Scientist: What surface does this antibody Fv cover on its target, a helix-turn-helix domain protein from Bacteroidota?
Target: MIRDSDKITLKQLGGRIKVLRLAKKLTFRKMALRCNVDFSDIQKIESGKVNITVITLIELAKALEVEPMELLNFNES
Starting binder: VH: EVQLQQSGAELVKPGASVKLSCKASGYTFTDDLMHWVKQRPGRGLEWIGRIDPLLDEAKYNLKFKSKATLTVDKPSSTAYMQLSSLTSEDSAVYYCARGSEELSQAMDYWGQGTTLTVSS VL: QAVVTQESALTTSPGETVTLTCRSSTGAVLDDYNVNWVQEKPRHLFTGLIGGDNNRVPGVPARFSGSLIGNKAALTITGAQTEDEAIYFCALNTGSTVVFGGGTKLTVL

Co-folded model of the target and the binder:
Amino acid sequence: MIRDSDKITLKQLGGRIKVLRLAKKLTFRKMALRCNVDFSDIQKIESGKVNITVITLIELAKALEVEPMELLNFNES
Amino acid sequence: EVQLQQSGAELVKPGASVKLSCKASGYTFTDDLMHWVKQRPGRGLEWIGRIDPLLDEAKYNLKFKSKATLTVDKPSSTAYMQLSSLTSEDSAVYYCARGSEELSQAMDYWGQGTTLTVSS
Amino acid sequence: QAVVTQESALTTSPGETVTLTCRSSTGAVLDDYNVNWVQEKPRHLFTGLIGGDNNRVPGVPARFSGSLIGNKAALTITGAQTEDEAIYFCALNTGSTVVFGGGTKLTVL
């Protein structure tokens, strides 16, 4: 069960991923071609619906061409 | 402007098959998904499935997996739904609806509907 | 398969705020679904209003807003207008399947 406080963190992660994806002008399907994560799962992750694994975090960072730590930097612009 | 133009009403006999069409305009056909929805009076809306025109991949409601087949023709920007082994339970209005990729596949634009009547 | 429940009917007046809700039998709407709100007007005129829980479809009036409240999804119409008289469906989307609610008939008197 995802706690309410954890949902806030997951939405922050999703928001950070969205900013980076749109900066690269990627659709979900184009992003999914760059990594081993299905596009509908990327949609759920951006919506804050999924507590992802570290391996999934690394896959998303690869698709976005950033270091994995950048995905956790959601307190910065 | 996004428009989805569906084919005209169909009157068919039980046991036959029918192929309904949905022609899209006003956007790049492969940029978004296409849903199909069934409406019967008093029974609300039922999601049949959706097709991804970019990947030519369909997902189905399990209830309809053996009933409906979704295809696309990219050059004509047209989505198709074939319904097989028709019974009176298939009499309904059928809609196509665009699934916006950026809005988590939300059905943002809808066709006008195609009425299918299955009668003996 | 989840059962999605909506109010069968609601009545409001022009200028009032009304909230329609959407609940899933399988648990909190927030955990597994993205919410889509759709309006049906007479002669089978369907229009998407909200996708991704709370994002308006471009061109939808600002009086329509989506939210998640507790274990329910909500569509709020702030300052209802007579033209908002319609049937409103929620659809819960997992990415691979979609389940519609039964629809809410909104009357604006």
């Amino acid at each position: 069960m995802i706690r309410d406080s954890d949902k806030i963190t997951l939405k922050q992660l999703g928001g950070r991923i969205k900013v980076l994806r749109l900066a690269k002008k990627l659709t979900f399907r184009k992003m999914a071609l760059r990594c081993n994560v299905d596009f509908s799962d990327i949609q759920k992750i951006e919506s804050g619906k999924v507590n992802i694994t570290v391996i999934t975090l690394i896959e998303l960072a690869k698709a976005l061409e950033v270091e994995p730590m950048e995905l956790l930097n959601f307190n910065e612009s | 402007e996004v428009q989805l133009q569906q084919s005209g009403a169909e009157l068919v006999k039980p046991g036959a098959s029918v192929k309904l069409s949905c022609k899209a305009s006003g956007y790049t056909f492969t940029d978004d998904l296409m849903h199909w929805v069934k409406q019967r009076p008093g029974r609300g809306l039922e999601w049949i499935g959706r097709i991804d025109p970019l990947l030519d991949e369909a997902k189905y409601n399990l209830k309809f997996k053996s009933k409906a087949t979704l295809t696309v023709d990219k050059p004509s920007s047209t989505a198709y739904m074939q319904l097989s082994s028709l019974t009176s339970e298939d009499s309904a209005v059928y809609y196509c609806a665009r699934g916006s990729e950026e809005l988590s596949q939300a059905m943002d634009y809808w066709g006008q509907g195609t009425t299918l009547t299955v009668s003996s | 398969q989840a059962v999605v429940t909506q109010e069968s009917a609601l009545t409001t007046s022009p200028g009032e705020t009304v909230t329609l809700t959407c609940r899933s039998s399988t648990g909190a709407v927030l955990d597994d679904y993205n919410v889509n709100w759709v309006q049906e007007k007479p002669r089978h005129l369907f229009t998407g209003l909200i996708g991704g829980d709370n994002n308006r479809v471009p061109g939808v009036p600002a009086r329509f807003s989506g939210s998640l409240i507790g274990n329910k999804a909500a569509l709020t119409i702030t300052g209802a207008q007579t033209e908002d008289e319609a049937i409103y469906f929620c659809a819960l989307n997992t990415g691979s399947t979609v389940v519609f609610g039964g629809g809410t008939k909104l009357t604006v008197l």

Colleague: A mostly helical patch, with basic side chains at R21, R29, K44 and K49, aromatic ones at F28 and F39, and polar ones at T27, Q43 and S47. Target residues carry no prefix, while H: and L: mark the binder's heavy and light chains, each numbered sequentially. Every structure and outcome here is a computed prediction, with no binding measurements behind it.

Scientist: Taking the starting design as the baseline, does H:T30->P + H:E102->S leave binding unchanged?

Colleague: No, predicted binding goes down. In the baseline, H:T30 in CDR-H1 makes a backbone hydrogen bond to R29, and H:E102 in CDR-H3 forms a salt bridge with R21. The mutant cannot be placed reliably. Proline restricts the backbone and serine removes the charge, so either could be responsible.

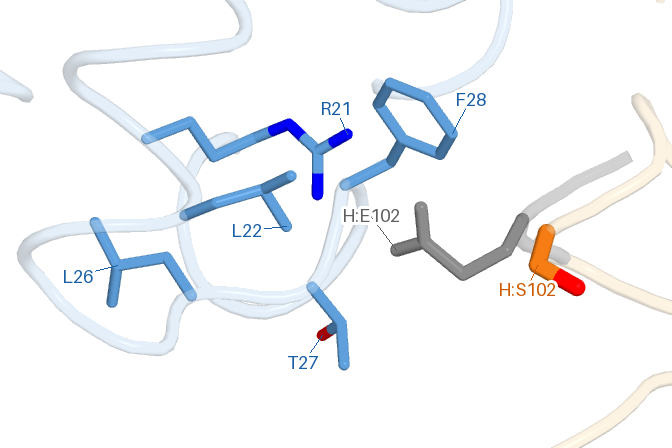
H:E102->S near R21, L22 and F28, with the old side chain gray, the new one orange and target residues blue. Each close-up shows one of several predicted models, with close polar atoms joined by dashes; the discussion ignores those that don't recur across predictions.

Scientist: How would binding shift with H:L33->F + H:E101->W + H:S104->R?

Colleague: It would likely weaken, and the binding position becomes uncertain. H:L33 rests against F39, while H:S104 only grazes Q43 and S47. H:E101 lies along T27, F28 and R29, hydrogen-bonds to the backbone of the latter two and pairs with R29's charge. Tryptophan cannot reproduce that chemistry, though all three edits add bulk.

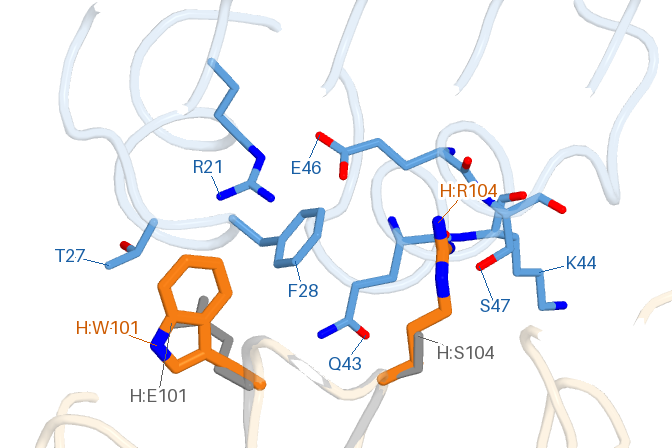
H:E101->W + H:S104->R overlaid on the baseline pose, near F28, Q43 and S47.

Scientist: Does H:D32->E + H:E101->D make it bind better?

Colleague: Yes, predicted binding goes up, and this becomes the baseline. H:D101 keeps the backbone hydrogen bonds and salt bridge, but stops packing against R29, which H:L33 now does. Light-chain L:N34 loses a hydrogen bond to S47. The shorter acid may fit more neatly, although H:E32, still only brushing R29, could contribute.

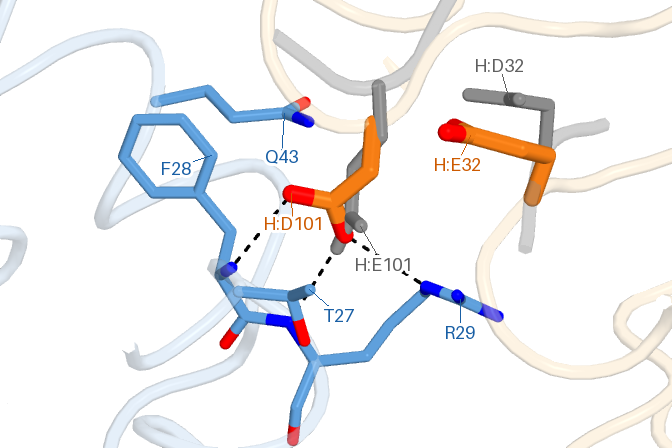
H:E101->D + H:D32->E beside T27, F28, R29 and Q43.

Scientist: How would H:L54->Y change the interaction?

Colleague: It is predicted to weaken it. The CDR-H2 leucine packs against R29, and tyrosine reaches the target's L33 as well. However, H:D101 loses its hydrogen bond to the R29 backbone. The larger ring may disturb a contact worth more than the one it adds.

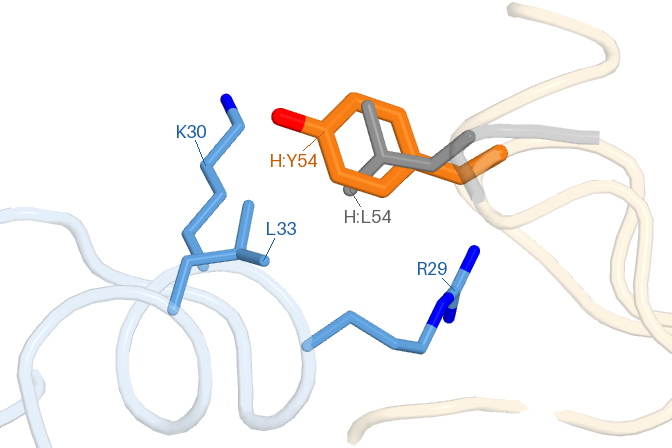
H:L54->Y beside R29, K30 and L33.

Scientist: Is H:E102->A + H:Q105->N + L:N34->G deleterious?

Colleague: Yes, severely so in the prediction, with no dependable placement. Alanine cannot keep the salt bridge to R21, and glycine has no side chain to bond with K49, as L:N34 does in this baseline. Asparagine shortens H:Q105, which rests on F39 and hydrogen-bonds to Q43. Their separate costs are unknown.

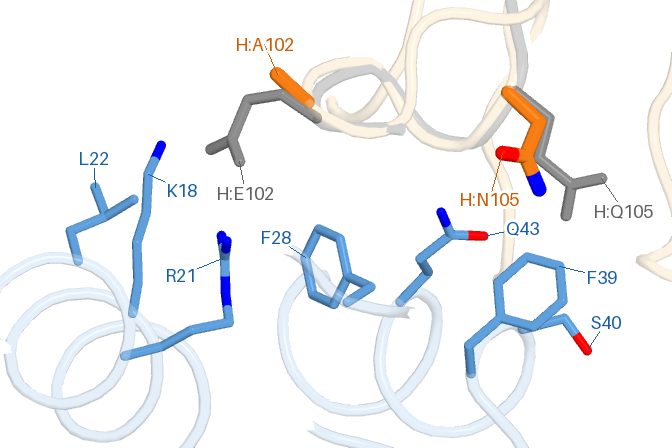
H:E102->A + H:Q105->N overlaid on the baseline pose, near R21, F39 and Q43.

Scientist: Does H:D101->W + H:Q105->K + L:N34->G leave binding unchanged?

Colleague: No, predicted binding falls sharply, and the complex is again unresolved. Tryptophan removes the carboxylate that holds the F28 and R29 backbone, lysine brings positive charge to a largely basic surface, and glycine drops the side chain near K49. Both mutants with tryptophan here fare poorly, but each includes other edits.

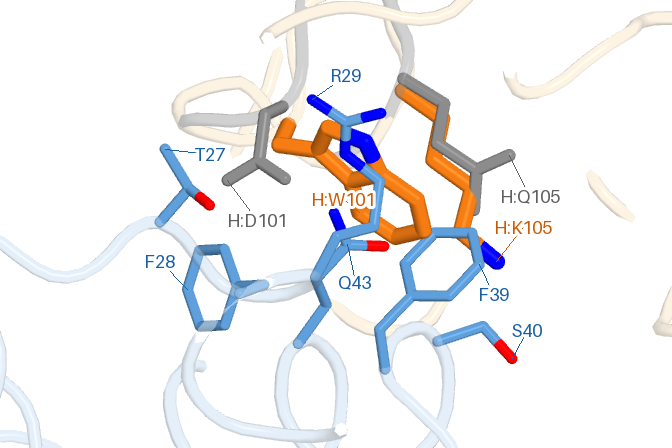
H:D101->W + H:Q105->K overlaid on the baseline pose, near F28, R29, F39 and Q43.

Scientist: How would binding shift with H:E102->D + L:L30->N?

Colleague: It would likely weaken greatly, leaving no trustworthy pose. Aspartate keeps the charge but may be too short to reach R21. L:L30 in CDR-L1 has only marginal contact with K49, yet a polar replacement could alter its loop, so the acid's length is just one possible explanation.

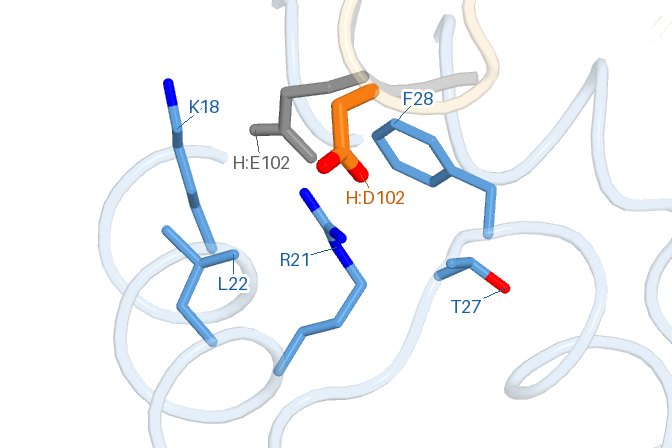
H:E102->D near K18, R21 and L22.

Scientist: Does H:P53->A improve binding?

Colleague: Yes, predicted binding rises, and this is the new baseline. The proline only skims R29, and alanine makes no consistent target contact, but nearby H:L55 now packs against R29. Removing the proline ring perhaps lets CDR-H2 settle around the arginine.

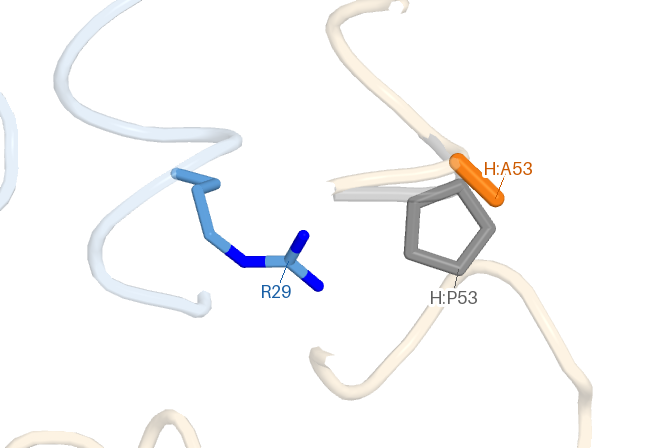
H:P53->A near R29.

Scientist: How would H:L33->T + H:S104->K + L:V29->D change the interaction?

Colleague: It likely wouldn't change its strength much, so the baseline stays. H:K104 packs against Q43 and hydrogen-bonds to S47, but sits near the like charge of K49. H:T33 keeps R29 and gives up F39, while L:D29 loses valine's faint contact with K49. Elsewhere, L:D53 gains a bond to S47, H:L55 leaves R29 and H:D101 loses its bond to Q43. Gains and losses may cancel.

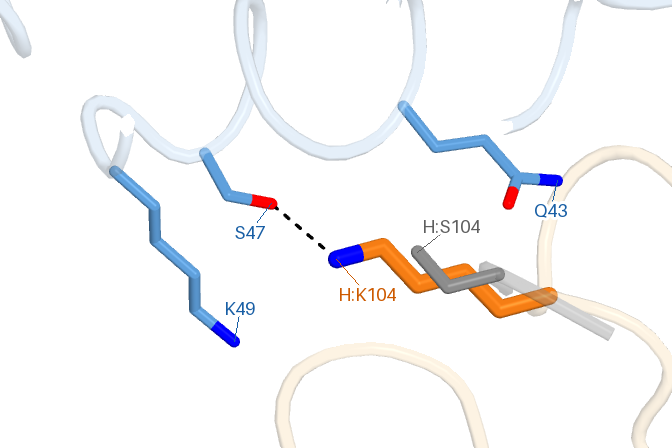
H:S104->K beside Q43, S47 and K49.

Scientist: Is H:L54->V + L:D32->S deleterious?

Colleague: Yes, predicted binding is weaker. Valine still packs against R29, and L:S32 grazes K44 just as the aspartate does, so the contacts don't explain it. Leucine may fit better than either valine or tyrosine, but losing an acid near K44 could also matter.

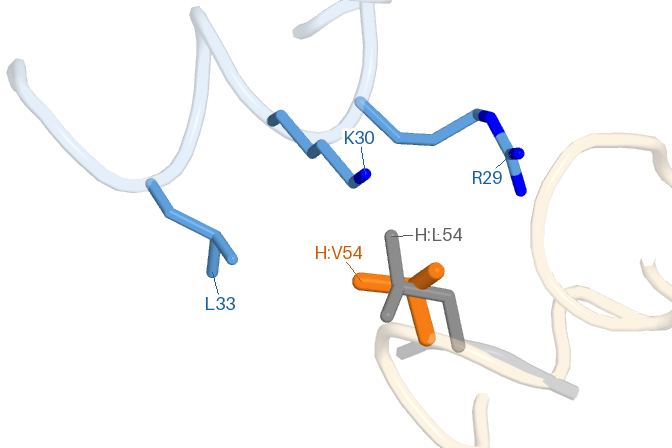
H:L54->V beside R29, K30 and L33.

Scientist: Does H:L33->D + L:D32->G + L:T94->V leave binding unchanged?

Colleague: No, predicted binding drops steeply, with no clear docking position. Aspartate puts a charge where leucine packs against R29 and F39, possibly at a cost in shedding water. The other edits both lie by K44, which L:D32 brushes and L:T94 in CDR-L3 holds through a backbone hydrogen bond. No single cause can be picked out.

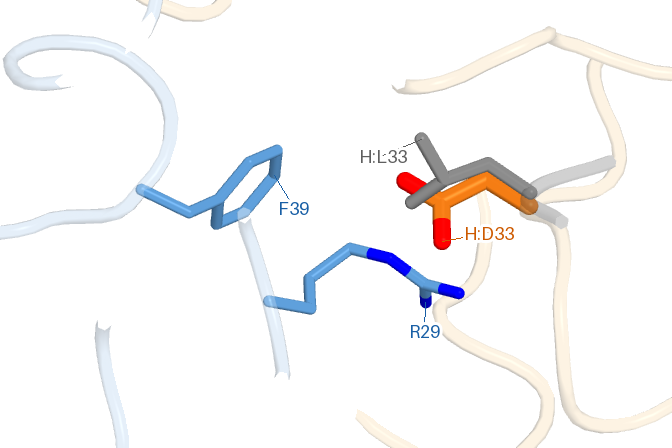
H:L33->D overlaid on the baseline pose, near R29 and F39.

Scientist: How would binding shift with H:T30->D + H:D31->N + H:S104->K?

Colleague: It would probably strengthen, and all three edits enter the baseline. H:D30 and H:N31 keep the backbone hydrogen bonds to R29, though the salt bridge from H:D31 to K30 goes. Unlike the small serine, H:K104 packs against F28 and Q43 and pairs with E46, and L:N34 regains S47. That pairing may help, but the same lysine appears in a neutral mutant, so context seems to matter.

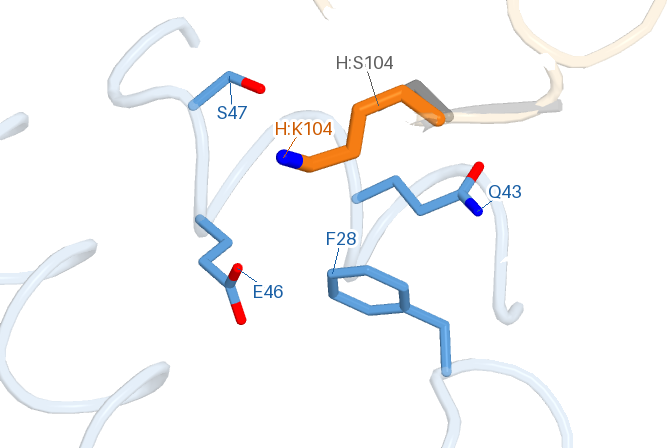
H:S104->K beside F28, Q43, E46 and S47.

Scientist: Does H:N31->F make it bind better?

Colleague: No, it is predicted to bind much worse. The backbone hydrogen bond to R29 survives, so the contacts don't account for the drop. A bulky nonpolar ring may be a poor neighbor for R29 and K30, where the smaller, polar aspartate and asparagine are both accommodated.

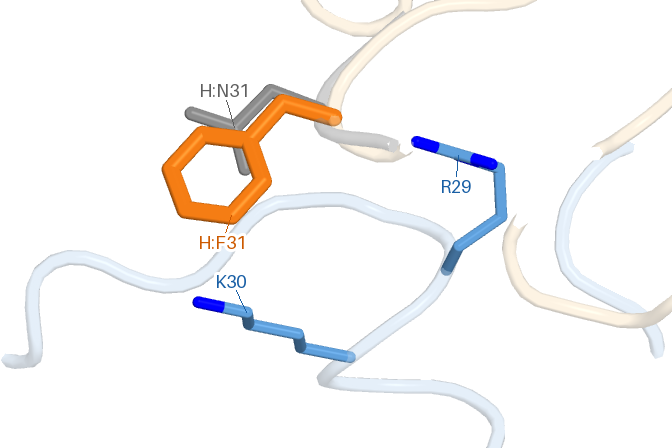
H:N31->F beside R29 and K30.

Scientist: How would H:L33->T + H:Q105->G + L:N93->D change the interaction?

Colleague: It is predicted to strengthen it, giving a new baseline. H:T33 only grazes R29, H:G105 gives up F39 and Q43, and L:D93, like the asparagine, has no lasting target contact. The binder repositions: H:D30 pairs with K30, and H:N31 bonds to K30 and packs against T27. Meanwhile H:R50 leaves F39, H:L55 leaves L33 and H:D101 loses its bond to Q43. Smaller side chains may permit this trade, though no edit is tested alone.

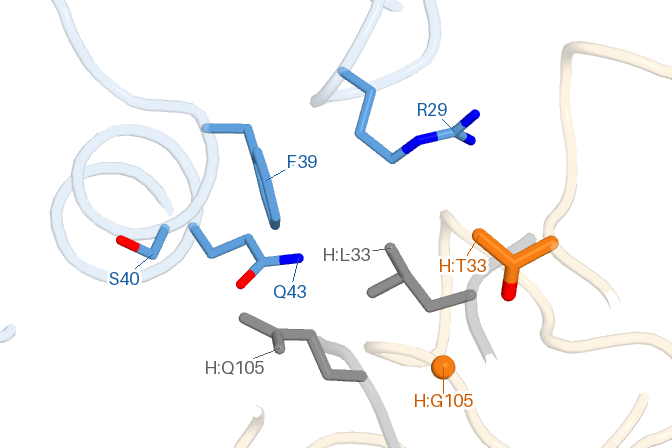
H:L33->T + H:Q105->G near R29, F39 and Q43.

Scientist: Is H:T33->P + L:D53->Y deleterious?

Colleague: Yes, by the prediction, so the baseline stays. L:D53 in CDR-L2 hydrogen-bonds to S47 and forms a salt bridge with K49, and tyrosine keeps neither. Proline packs against R29, but H:D30 and H:N31 lose their backbone bonds to it, H:R50 approaches its like charge, and H:E102 loses a salt bridge to K18. Both a distorted CDR-H1 and the missing acid could contribute.

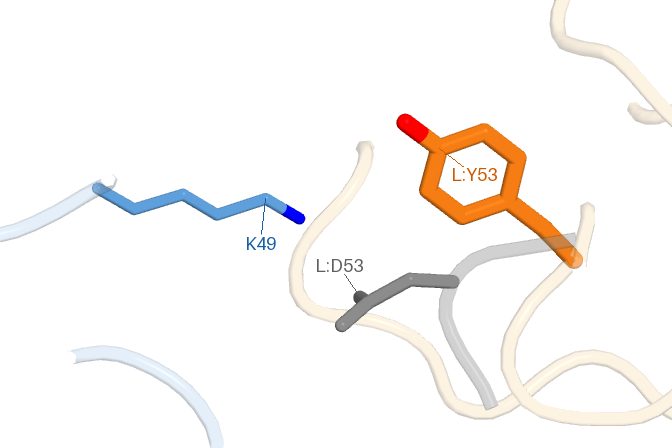
L:D53->Y near K49, with the earlier binder overlaid on the mutant's pose.

Scientist: Which design comes out best overall?

Colleague: The one carrying H:T30->D + H:D31->N + H:D32->E + H:L33->T + H:P53->A + H:E101->D + H:S104->K + H:Q105->G + L:N93->D. It is predicted to bind far better than the start, with a confidently modelled interface.
Its sequence is: VH: EVQLQQSGAELVKPGASVKLSCKASGYTFDNETMHWVKQRPGRGLEWIGRIDALLDEAKYNLKFKSKATLTVDKPSSTAYMQLSSLTSEDSAVYYCARGSDELKGAMDYWGQGTTLTVSS VL: QAVVTQESALTTSPGETVTLTCRSSTGAVLDDYNVNWVQEKPRHLFTGLIGGDNNRVPGVPARFSGSLIGNKAALTITGAQTEDEAIYFCALDTGSTVVFGGGTKLTVL

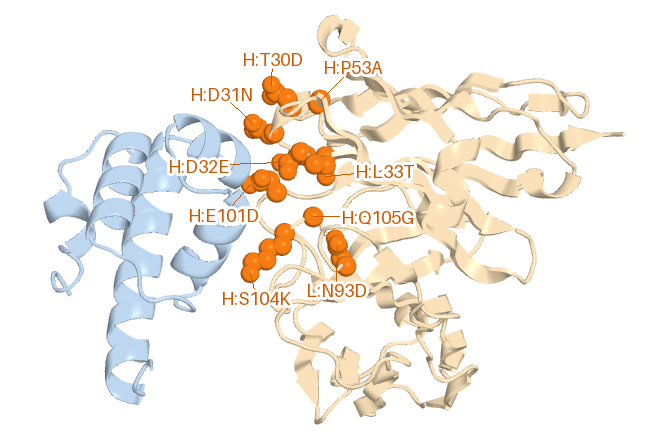
The whole final complex, with the target pale blue, the binder pale orange and side chains that differ from the start as orange spheres.

Scientist: So what does this target want from a binder?

Colleague: The predictions favor surrounding R29: acids at H:D52 and H:D101 for its charge, H:L54 for packing against it and neighboring K30 and L33, and backbone hydrogen bonds from H:D30 and H:N31, whose small polar side chains suit K30. H:D101 also holds the backbone of F28 and R29.

Further out, they favor a long acid at H:E102 for K18 and R21, and a short one at L:D53 for S47 and K49. H:K104 packs against Q43, although it ends up near K49 without its E46 salt bridge. Packing against F39 appears dispensable, and alanine is preferred over proline at H:53.

They argue against phenylalanine at H:31 and tyrosine at H:54. Less certainly, since these come with other edits, they disfavor tryptophan at H:101, proline at H:30 or H:33, and replacing H:E102 or L:D53.